# Designing a minibinder against a mycobacterial polyketide cyclase family protein

How does a small protein cover a surface that is oily in some places and charged in others? The target, a polyketide cyclase / dehydrase and lipid transport protein from Mycobacteriaceae, presents a largely helical site that mixes aliphatic side chains with aromatic and basic ones. Burying nonpolar surface is generally favorable, but polar groups stripped of water need new partners.

Target sequence: MSINVMRGAVAIALLYAARRFYRNWGTTKEECQMHVPGDGVISEPADVTTEGIWIDAPPSAVWPWLVQRLVQMRRDGAGFYASQGHQKTESTRPEWQHLAVGDTVRLTPGDAGCVLSVVELLEQQAIVLRTNRSGAWDATCTLHLVPHWQDRCRLLVRTRIRLAHPGAIVITELVGAPRALAVRHFLKGIKQRAESAYQAEVSSEASDAATEMAAPHQLH

Starting binder, two helices joined by a loop: SKSKEFLKALLKIIKSDISTIEEIIRDASDSDDGDGIDKRDLILARIILKASKSIQQILKELLQ

The predicted pose of the binder on its target:
Amino acid sequence: MSINVMRGAVAIALLYAARRFYRNWGTTKEECQMHVPGDGVISEPADVTTEGIWIDAPPSAVWPWLVQRLVQMRRDGAGFYASQGHQKTESTRPEWQHLAVGDTVRLTPGDAGCVLSVVELLEQQAIVLRTNRSGAWDATCTLHLVPHWQDRCRLLVRTRIRLAHPGAIVITELVGAPRALAVRHFLKGIKQRAESAYQAEVSSEASDAATEMAAPHQLH
Amino acid sequence: SKSKEFLKALLKIIKSDISTIEEIIRDASDSDDGDGIDKRDLILARIILKASKSIQQILKELLQ
């Protein structure tokens, strides 16, 4: 066996092991088994993953950041993970809040052809994306916000994949670990921005309230 | 012919994966530790990057 064949076998084994290690990153068994909007779109998936993260902000505070990120992904050079760390967007913009069923979202930059369509949109709850069925597989990707208490939520990403051909499993094995990293990076980016904006809002409101209570005594 | 088209498709996917991982590593490295950069995640990302680059090199050699 040549050195290049051995190096290839080792690399494939590492990617396979990494995919197994990163599978369902940041979620519980209960979350992996729960019903998520869009589960019915693909009835018998060959593969299902659920990744998740805690966000210390309510769904109403997180939702604008999700919508804005997907609108950015429709534009060239703003793929799923591109430019997120280089440009720290400090606020949501009203012009980037318009997402509708039928809109398309590009997951990869350039002409790679990985384009998803919005097939379901439940305000502050879920965005369901689906591949066009022209490729080697049919898949959904659901972004789901699950509220917890008044000021926290879980952001879940569930992917359900049906393979059009048995050979497409090779592609799934090769992209699994990189995709899990991309999803984790996306989740952390949303968390960071939403929590920072929400905490600033809460702190401003608390400071205003404290000033009002003190001010009445001074305004006599 | 079909084999070469399959290898070209794999090469495009791996090239995209490498670009993605490099950007993730860059973004995580540029962010200070204030927002929970997981150094364990960076180590694993670099391992995945090295493996992906090895596959890329092999695919390039197979396609000339």

All structures and binding outcomes here come from computation, not measurement. Each variant mutates the binder and is compared with the parent, the best design so far.

## Ile21 to Leu

Ile21, in the binder's first helix, rests against target Pro178. With leucine there, the variant ranks far higher and becomes the parent. Leu21 still meets Pro178, while binder Leu10, Ser16 and Ile37 gain contacts with target Val170, Thr108 and Arg184, respectively. Moving the side chain's branch away from the backbone may favor the helix and let it seat better.

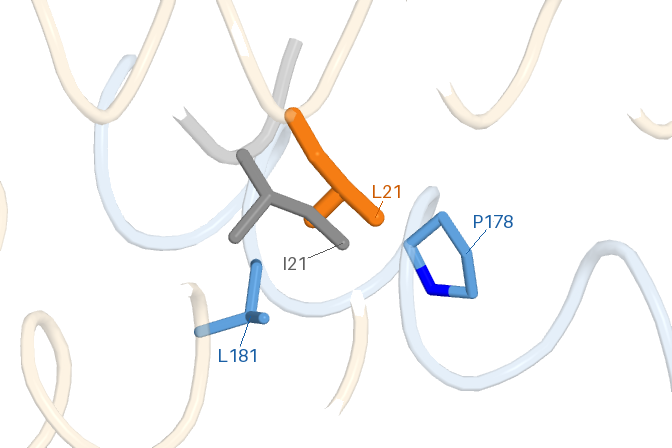
Ile21 to Leu, with the old side chain gray, the new one orange, and target Pro178 and Leu181 blue. The close-ups each come from a single predicted structure, whose polar contacts are dashed; only those that persist from model to model count as bonds in the text.

## Asp41 to Glu and Ser54 to Glu

In the second helix, Asp41 hydrogen-bonds to target Tyr22 and pairs with Arg184, while Ser54 grazes target Arg7 and Ala11. This variant ranks far lower. Glu41 pairs with target Lys188 instead, Glu54 pairs with Arg7, and the binder shifts. The new salt bridges apparently cannot repay the lost contacts, including those to target Val170 and Leu174.

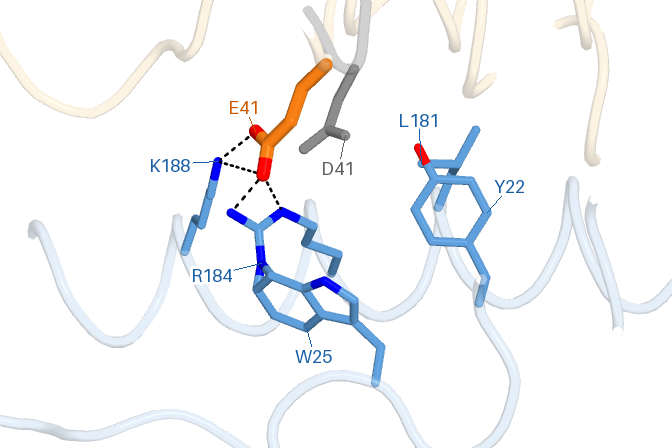
Asp41 to Glu, with target Tyr22, Arg184 and Lys188.

## Asp30 to Glu, Asp35 to Ser and Leu44 to Met

Asp30 has no lasting target contact, loop residue Asp35 forms salt bridges with target Lys88 and Arg193, and Leu44 touches target Tyr22. The combination ranks higher, and all three mutations carry forward. Glu30 stays free and Met44 keeps Tyr22, while Ser35 makes a backbone-to-backbone hydrogen bond with target Gly189. A better seated loop could explain the gain, though no mutation is tested alone.

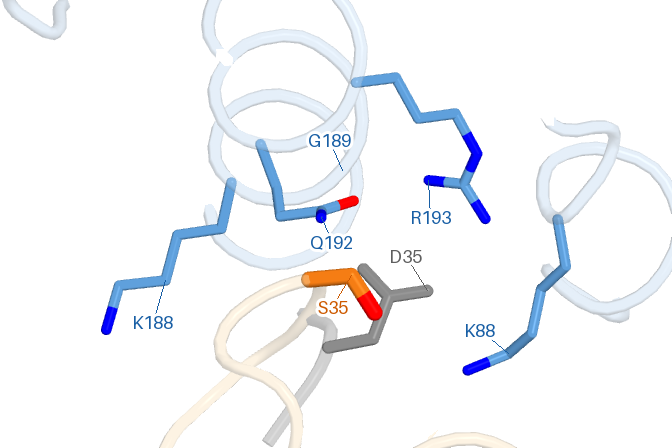
Asp35 to Ser, with target Lys88, Gly189 and Arg193.

## Ala9 to Glu and Ile48 to Val

Ala9, in the first helix, lacks a steady partner; Ile48, in the second, lies against target Ala18 and Pro178. Ranking higher, this variant becomes the parent. Glu9 hydrogen-bonds to the backbone of target Ala136, and Val48 nestles against target Ala177, Pro178 and Leu181. The added bond, the smaller side chain's fit, or both may help.

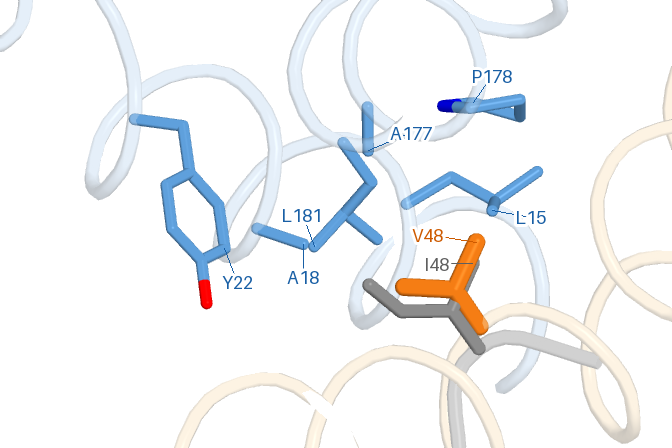
Ile48 to Val, with target Ala18, Ala177, Pro178 and Leu181.

## Phe6 to Ile and Val48 to Ile

Phe6, early in the first helix, covers target Ala136, His165, Ala168 and Val170, and Val48 meets target Ala177, Pro178 and Leu181. The variant ranks lower. Ile6 reaches only His165, and Ile48 returns to target Ala18 and Pro178. Poorer packing at either position is a plausible cause.

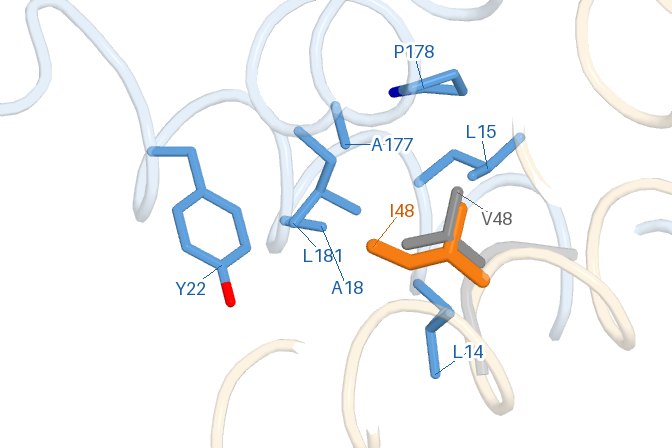
Val48 to Ile, with target Ala18, Pro178 and Leu181.

## Ser16 to Met, Ile47 to Thr and Ala51 to Lys

Ser16 hydrogen-bonds to target Thr108. In the second helix, Ile47 touches target Leu14, and Ala51 touches target Ala11, Leu14 and Leu15. The rank is about the same, so the parent stays. Met16 trades the hydrogen bond for contact with target Cys114, while Thr47 and Lys51 both keep Leu14. Their side-chain carbons may preserve enough nonpolar contact.

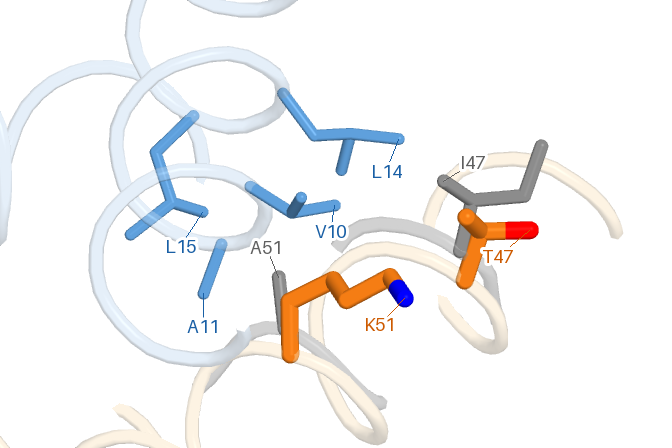
Ala51 to Lys and Ile47 to Thr, with target Ala11, Leu14 and Leu15.

## Asp17 to Met, Asp38 to Trp and Ser54 to Phe

Asp17 leans on target Pro178, loop residue Asp38 pairs with target Lys188, and Ser54 skims target Arg7 and Ala11. Together, the mutations rank far lower. All three larger side chains find contacts: Met17 with target Leu174, Val175 and Pro178, Trp38 with His185 and Lys188, and Phe54 with Arg7 and Gly8. However, binder Phe6 loses most of its original partners, suggesting that added bulk disturbs the fit elsewhere.

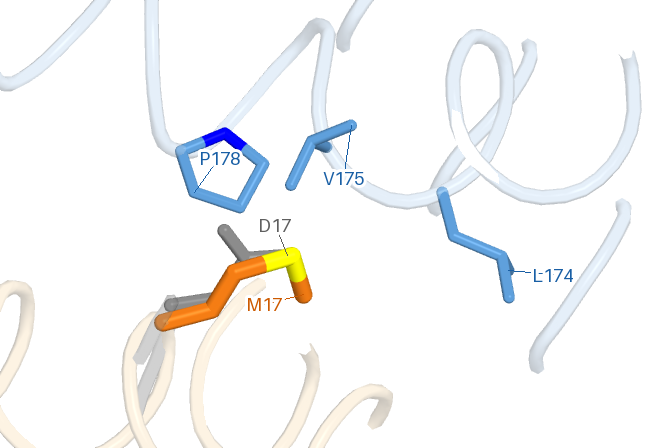
Asp17 to Met, with target Leu174, Val175 and Pro178.

## Ser16 to Thr

The hydroxyl-bearing Ser16, in the first helix, bonds to target Thr108. Threonine leaves the rank essentially unchanged and is not kept. It only brushes target Thr108, Ala112 and Cys114, so the hydrogen bond appears dispensable.

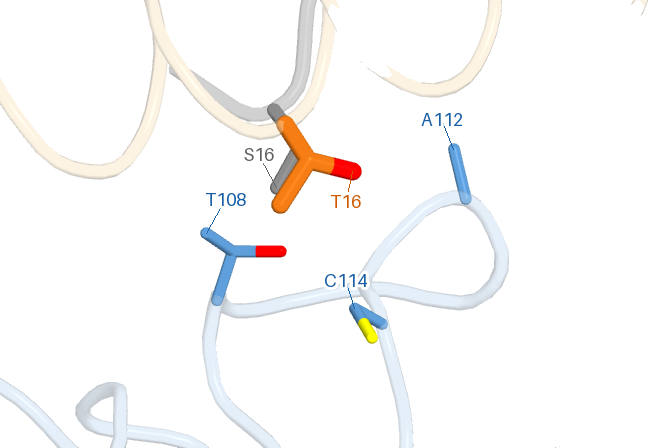
Ser16 to Thr, with target Thr108, Ala112 and Cys114.

## Ile24 to Asp and Asp38 to Gly

Ile24, in the first helix, sits among target Tyr81, Ala182 and His185, while Asp38 pairs with target Lys188. The result ranks far lower. Asp24 retains only His185, Gly38 cannot form a salt bridge, and binder Ser35 loses its bond to target Gly189. Both a charge in a largely nonpolar niche and a more flexible loop could contribute.

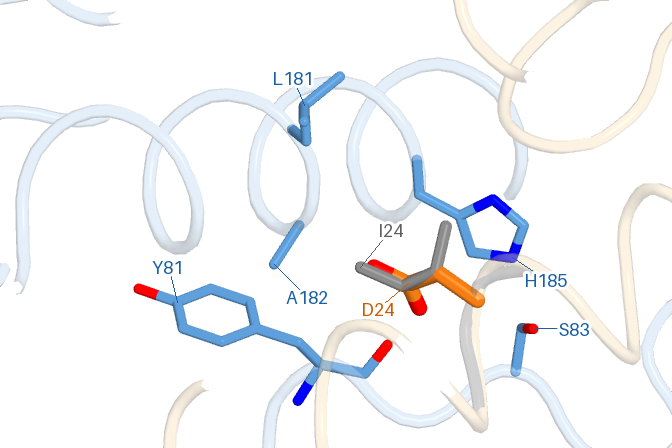
Ile24 to Asp, with target Tyr81, Ala182 and His185.

## Asp17 to Asn and Ser19 to Gln

Along the first helix, Asp17 contacts target Pro178 and Ser19 just reaches target Pro109. This pair ranks about level with the parent, which stays. Asn17 keeps Pro178 and adds a hydrogen bond to the backbone of target Leu174, while Gln19 remains peripheral. The negative charge at position 17 seems unnecessary.

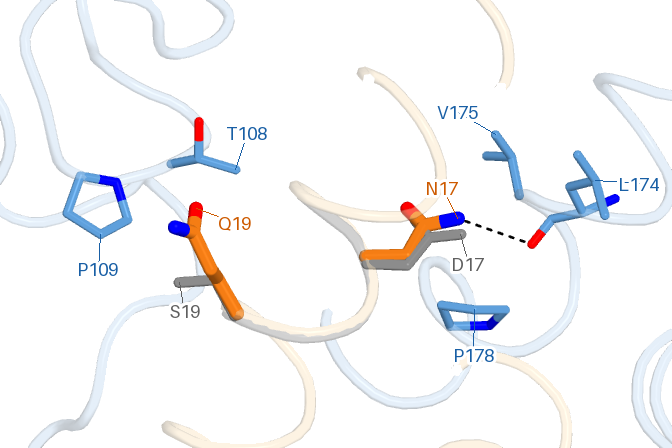
Asp17 to Asn and Ser19 to Gln, with target Pro109, Leu174 and Pro178.

## Ser52 to Glu

Ser52, in the second helix, lightly touches target Leu15 and Pro178. The rank hardly moves, and serine stays. Glu52 contacts both more fully, but the cost of bringing a charge near nonpolar groups may cancel that benefit.

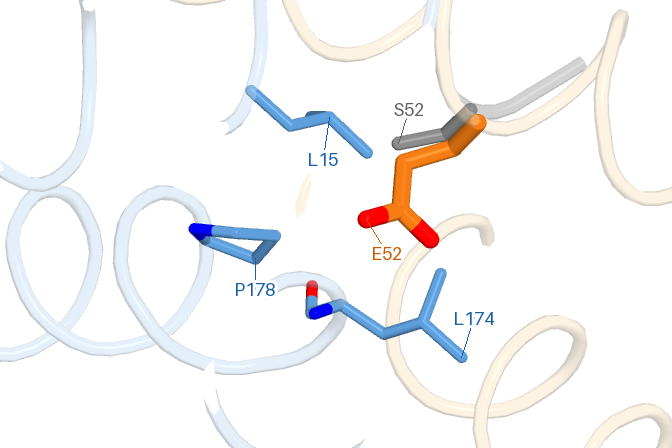
Ser52 to Glu, with target Leu15 and Pro178.

## Ile24 to Phe

Ile24 occupies the space between target Tyr81, Ala182 and His185. Phenylalanine ranks lower. The ring keeps Tyr81 and His185 but misses Ala182, and binder Ser35 lets go of target Gly189 and Gln192. Since both side chains are hydrophobic, shape probably matters here.

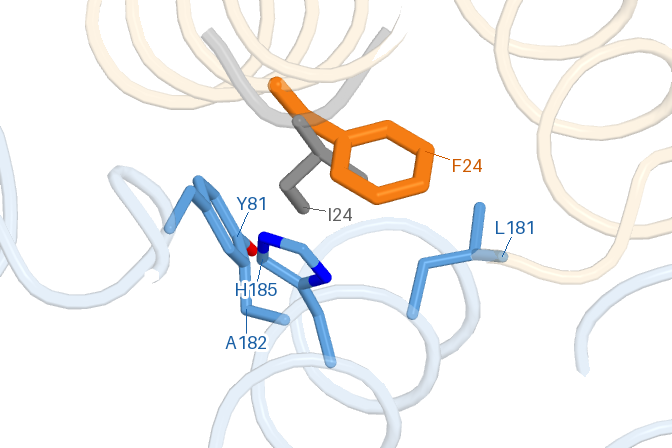
Ile24 to Phe, with target Tyr81, Ala182 and His185.

## Ile24 to Ser, Ser52 to Glu and Glu61 to Arg

Ile24 fills that same niche, Ser52 grazes target Leu15 and Pro178, and Glu61, near the binder's end, hydrogen-bonds to target Asn4. This variant ranks lower. Ser24 scarcely reaches its neighbors, Glu52 again lies against its two, and Arg61 loses the hydrogen bond. Because Glu52 alone changes little, the loss likely arises at position 24, 61 or both.

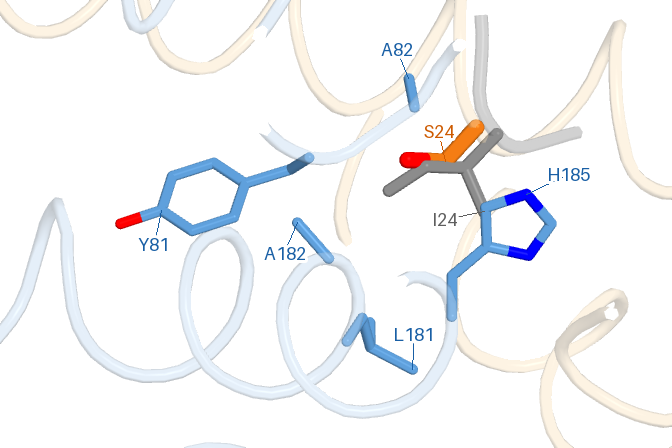
Ile24 to Ser, with target Tyr81, Ala182 and His185.

## Phe6 to Arg and Gly36 to Lys

Phe6 spans the patch around target His165 and Val170, and loop residue Gly36 skims target His185 and Lys188. The double mutant ranks far lower. Arg6 holds only His165, Lys36 finds no stable partner, and the loop loses contacts with target Arg184, Gly189 and Gln192. Lost ring packing may be responsible, as may replacing a flexible glycine with a positive residue beside basic target groups.

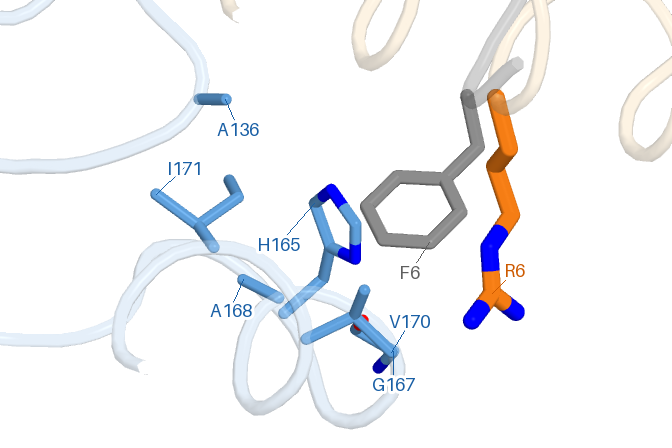
Phe6 to Arg, with target Ala136, His165, Ala168 and Val170.

## Glu9 to Gln, Lys12 to Thr and Asp27 to Glu

In the first helix, Glu9 bonds to the backbone of target Ala136, Lys12 brushes target Ala112, and Asp27 hydrogen-bonds to target His185. With little change in rank, the parent stands. Gln9 loses its bond, Thr12 stays marginal, and Glu27 still bonds to His185. The bond from position 9 therefore looks optional.

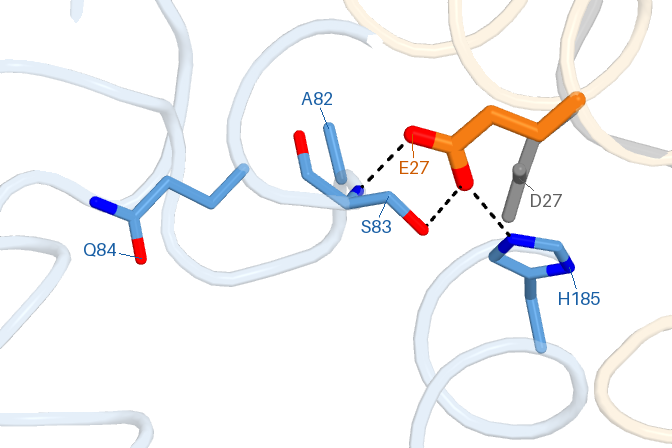
Asp27 to Glu, with target Gln84 and His185.

## Ile13 to Val and Asp38 to Ala

Ile13, in the first helix, presses against target Trp137 and Ile171, while Asp38 pairs with target Lys188. Shortening both yields a variant that ranks lower. Val13 makes only glancing contacts, Ala38 has no steady partner, and binder Ser35 releases target Gly189. Looser helix packing, a looser loop or both could account for this.

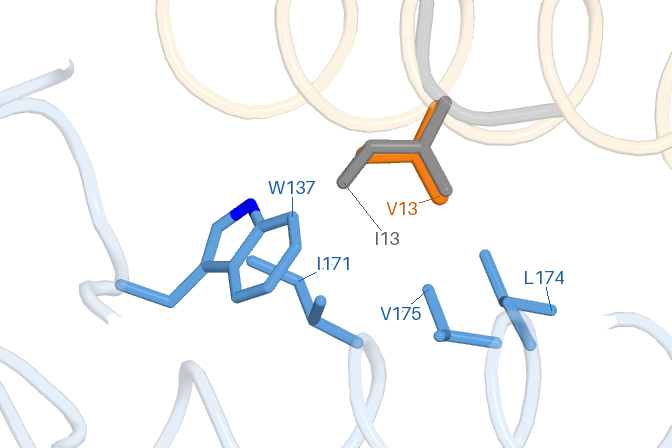
Ile13 to Val, with target Trp137 and Ile171.

## Glu9 to Asn, Leu21 to Met and Asp27 to Ile

Glu9 and Asp27 hydrogen-bond to target Ala136 and His185, respectively, and Leu21 rests on target Pro178. The variant ranks far lower. Met21 adds contact with target Leu181, but Asn9 disengages, Ile27 touches His185 without bonding, and the loop loses target Gly189 and Arg184. The lost polar contacts may matter, though so may the changed shape at position 21.

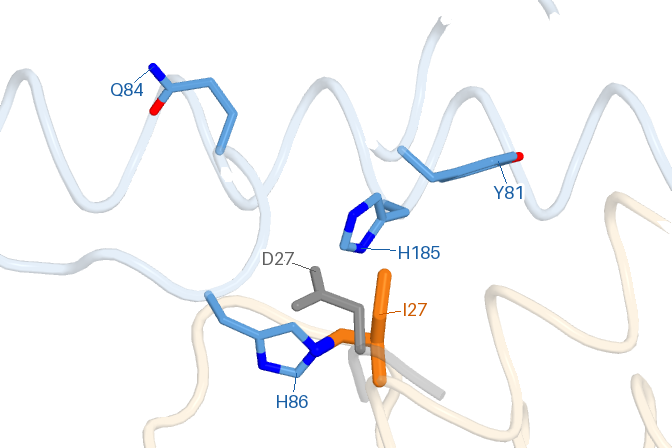
Asp27 to Ile, with target Tyr81, Gln84 and His185.

## The final design

The best design is the parent produced by Ala9 to Glu and Ile48 to Val. It also carries Ile21 to Leu, Asp30 to Glu, Asp35 to Ser and Leu44 to Met. It ranks far higher than the start, and its interface is predicted with confidence.

Final sequence: SKSKEFLKELLKIIKSDISTLEEIIRDASESDDGSGIDKRDLIMARIVLKASKSIQQILKELLQ

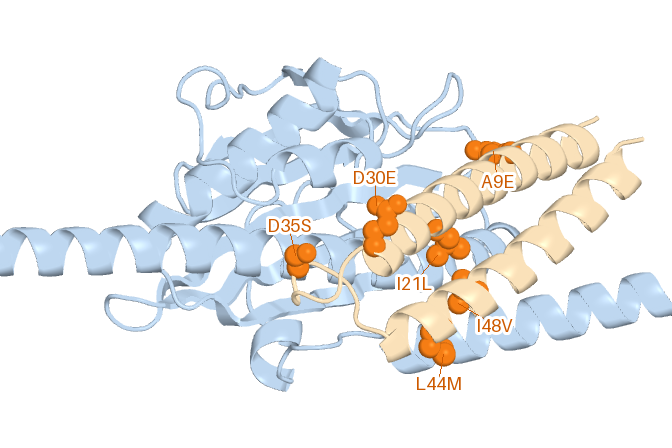
The final complex, with the target pale blue, the binder pale orange, and side chains that differ from the start as orange spheres.

## What this target wants from a binder

The predictions favor closely fitted hydrophobic side chains along the binder's first helix. Single mutations give the clearest evidence: leucine over isoleucine at 21, against target Pro178, and isoleucine over phenylalanine at 24, among target Tyr81, Ala182 and His185. Combined mutations suggest keeping an aromatic ring at 6, isoleucine at 13 and, in the second helix, a compact valine at 48.

Around the loop, the predictions favor designs with Ser35, Gly36 and Asp38, an acidic residue at 27 for target His185, and Asp41 for target Tyr22 and Arg184, although none is tested alone. Every variant that loses the backbone bond between binder Ser35 and target Gly189 ranks lower.

Binder positions 12, 16, 19, 47, 51 and 52 tolerate the substitutions tried. The changes to avoid are shrinking or charging the first helix's hydrophobic anchors, disturbing the loop, and adding bulk or salt bridges at the expense of existing contacts.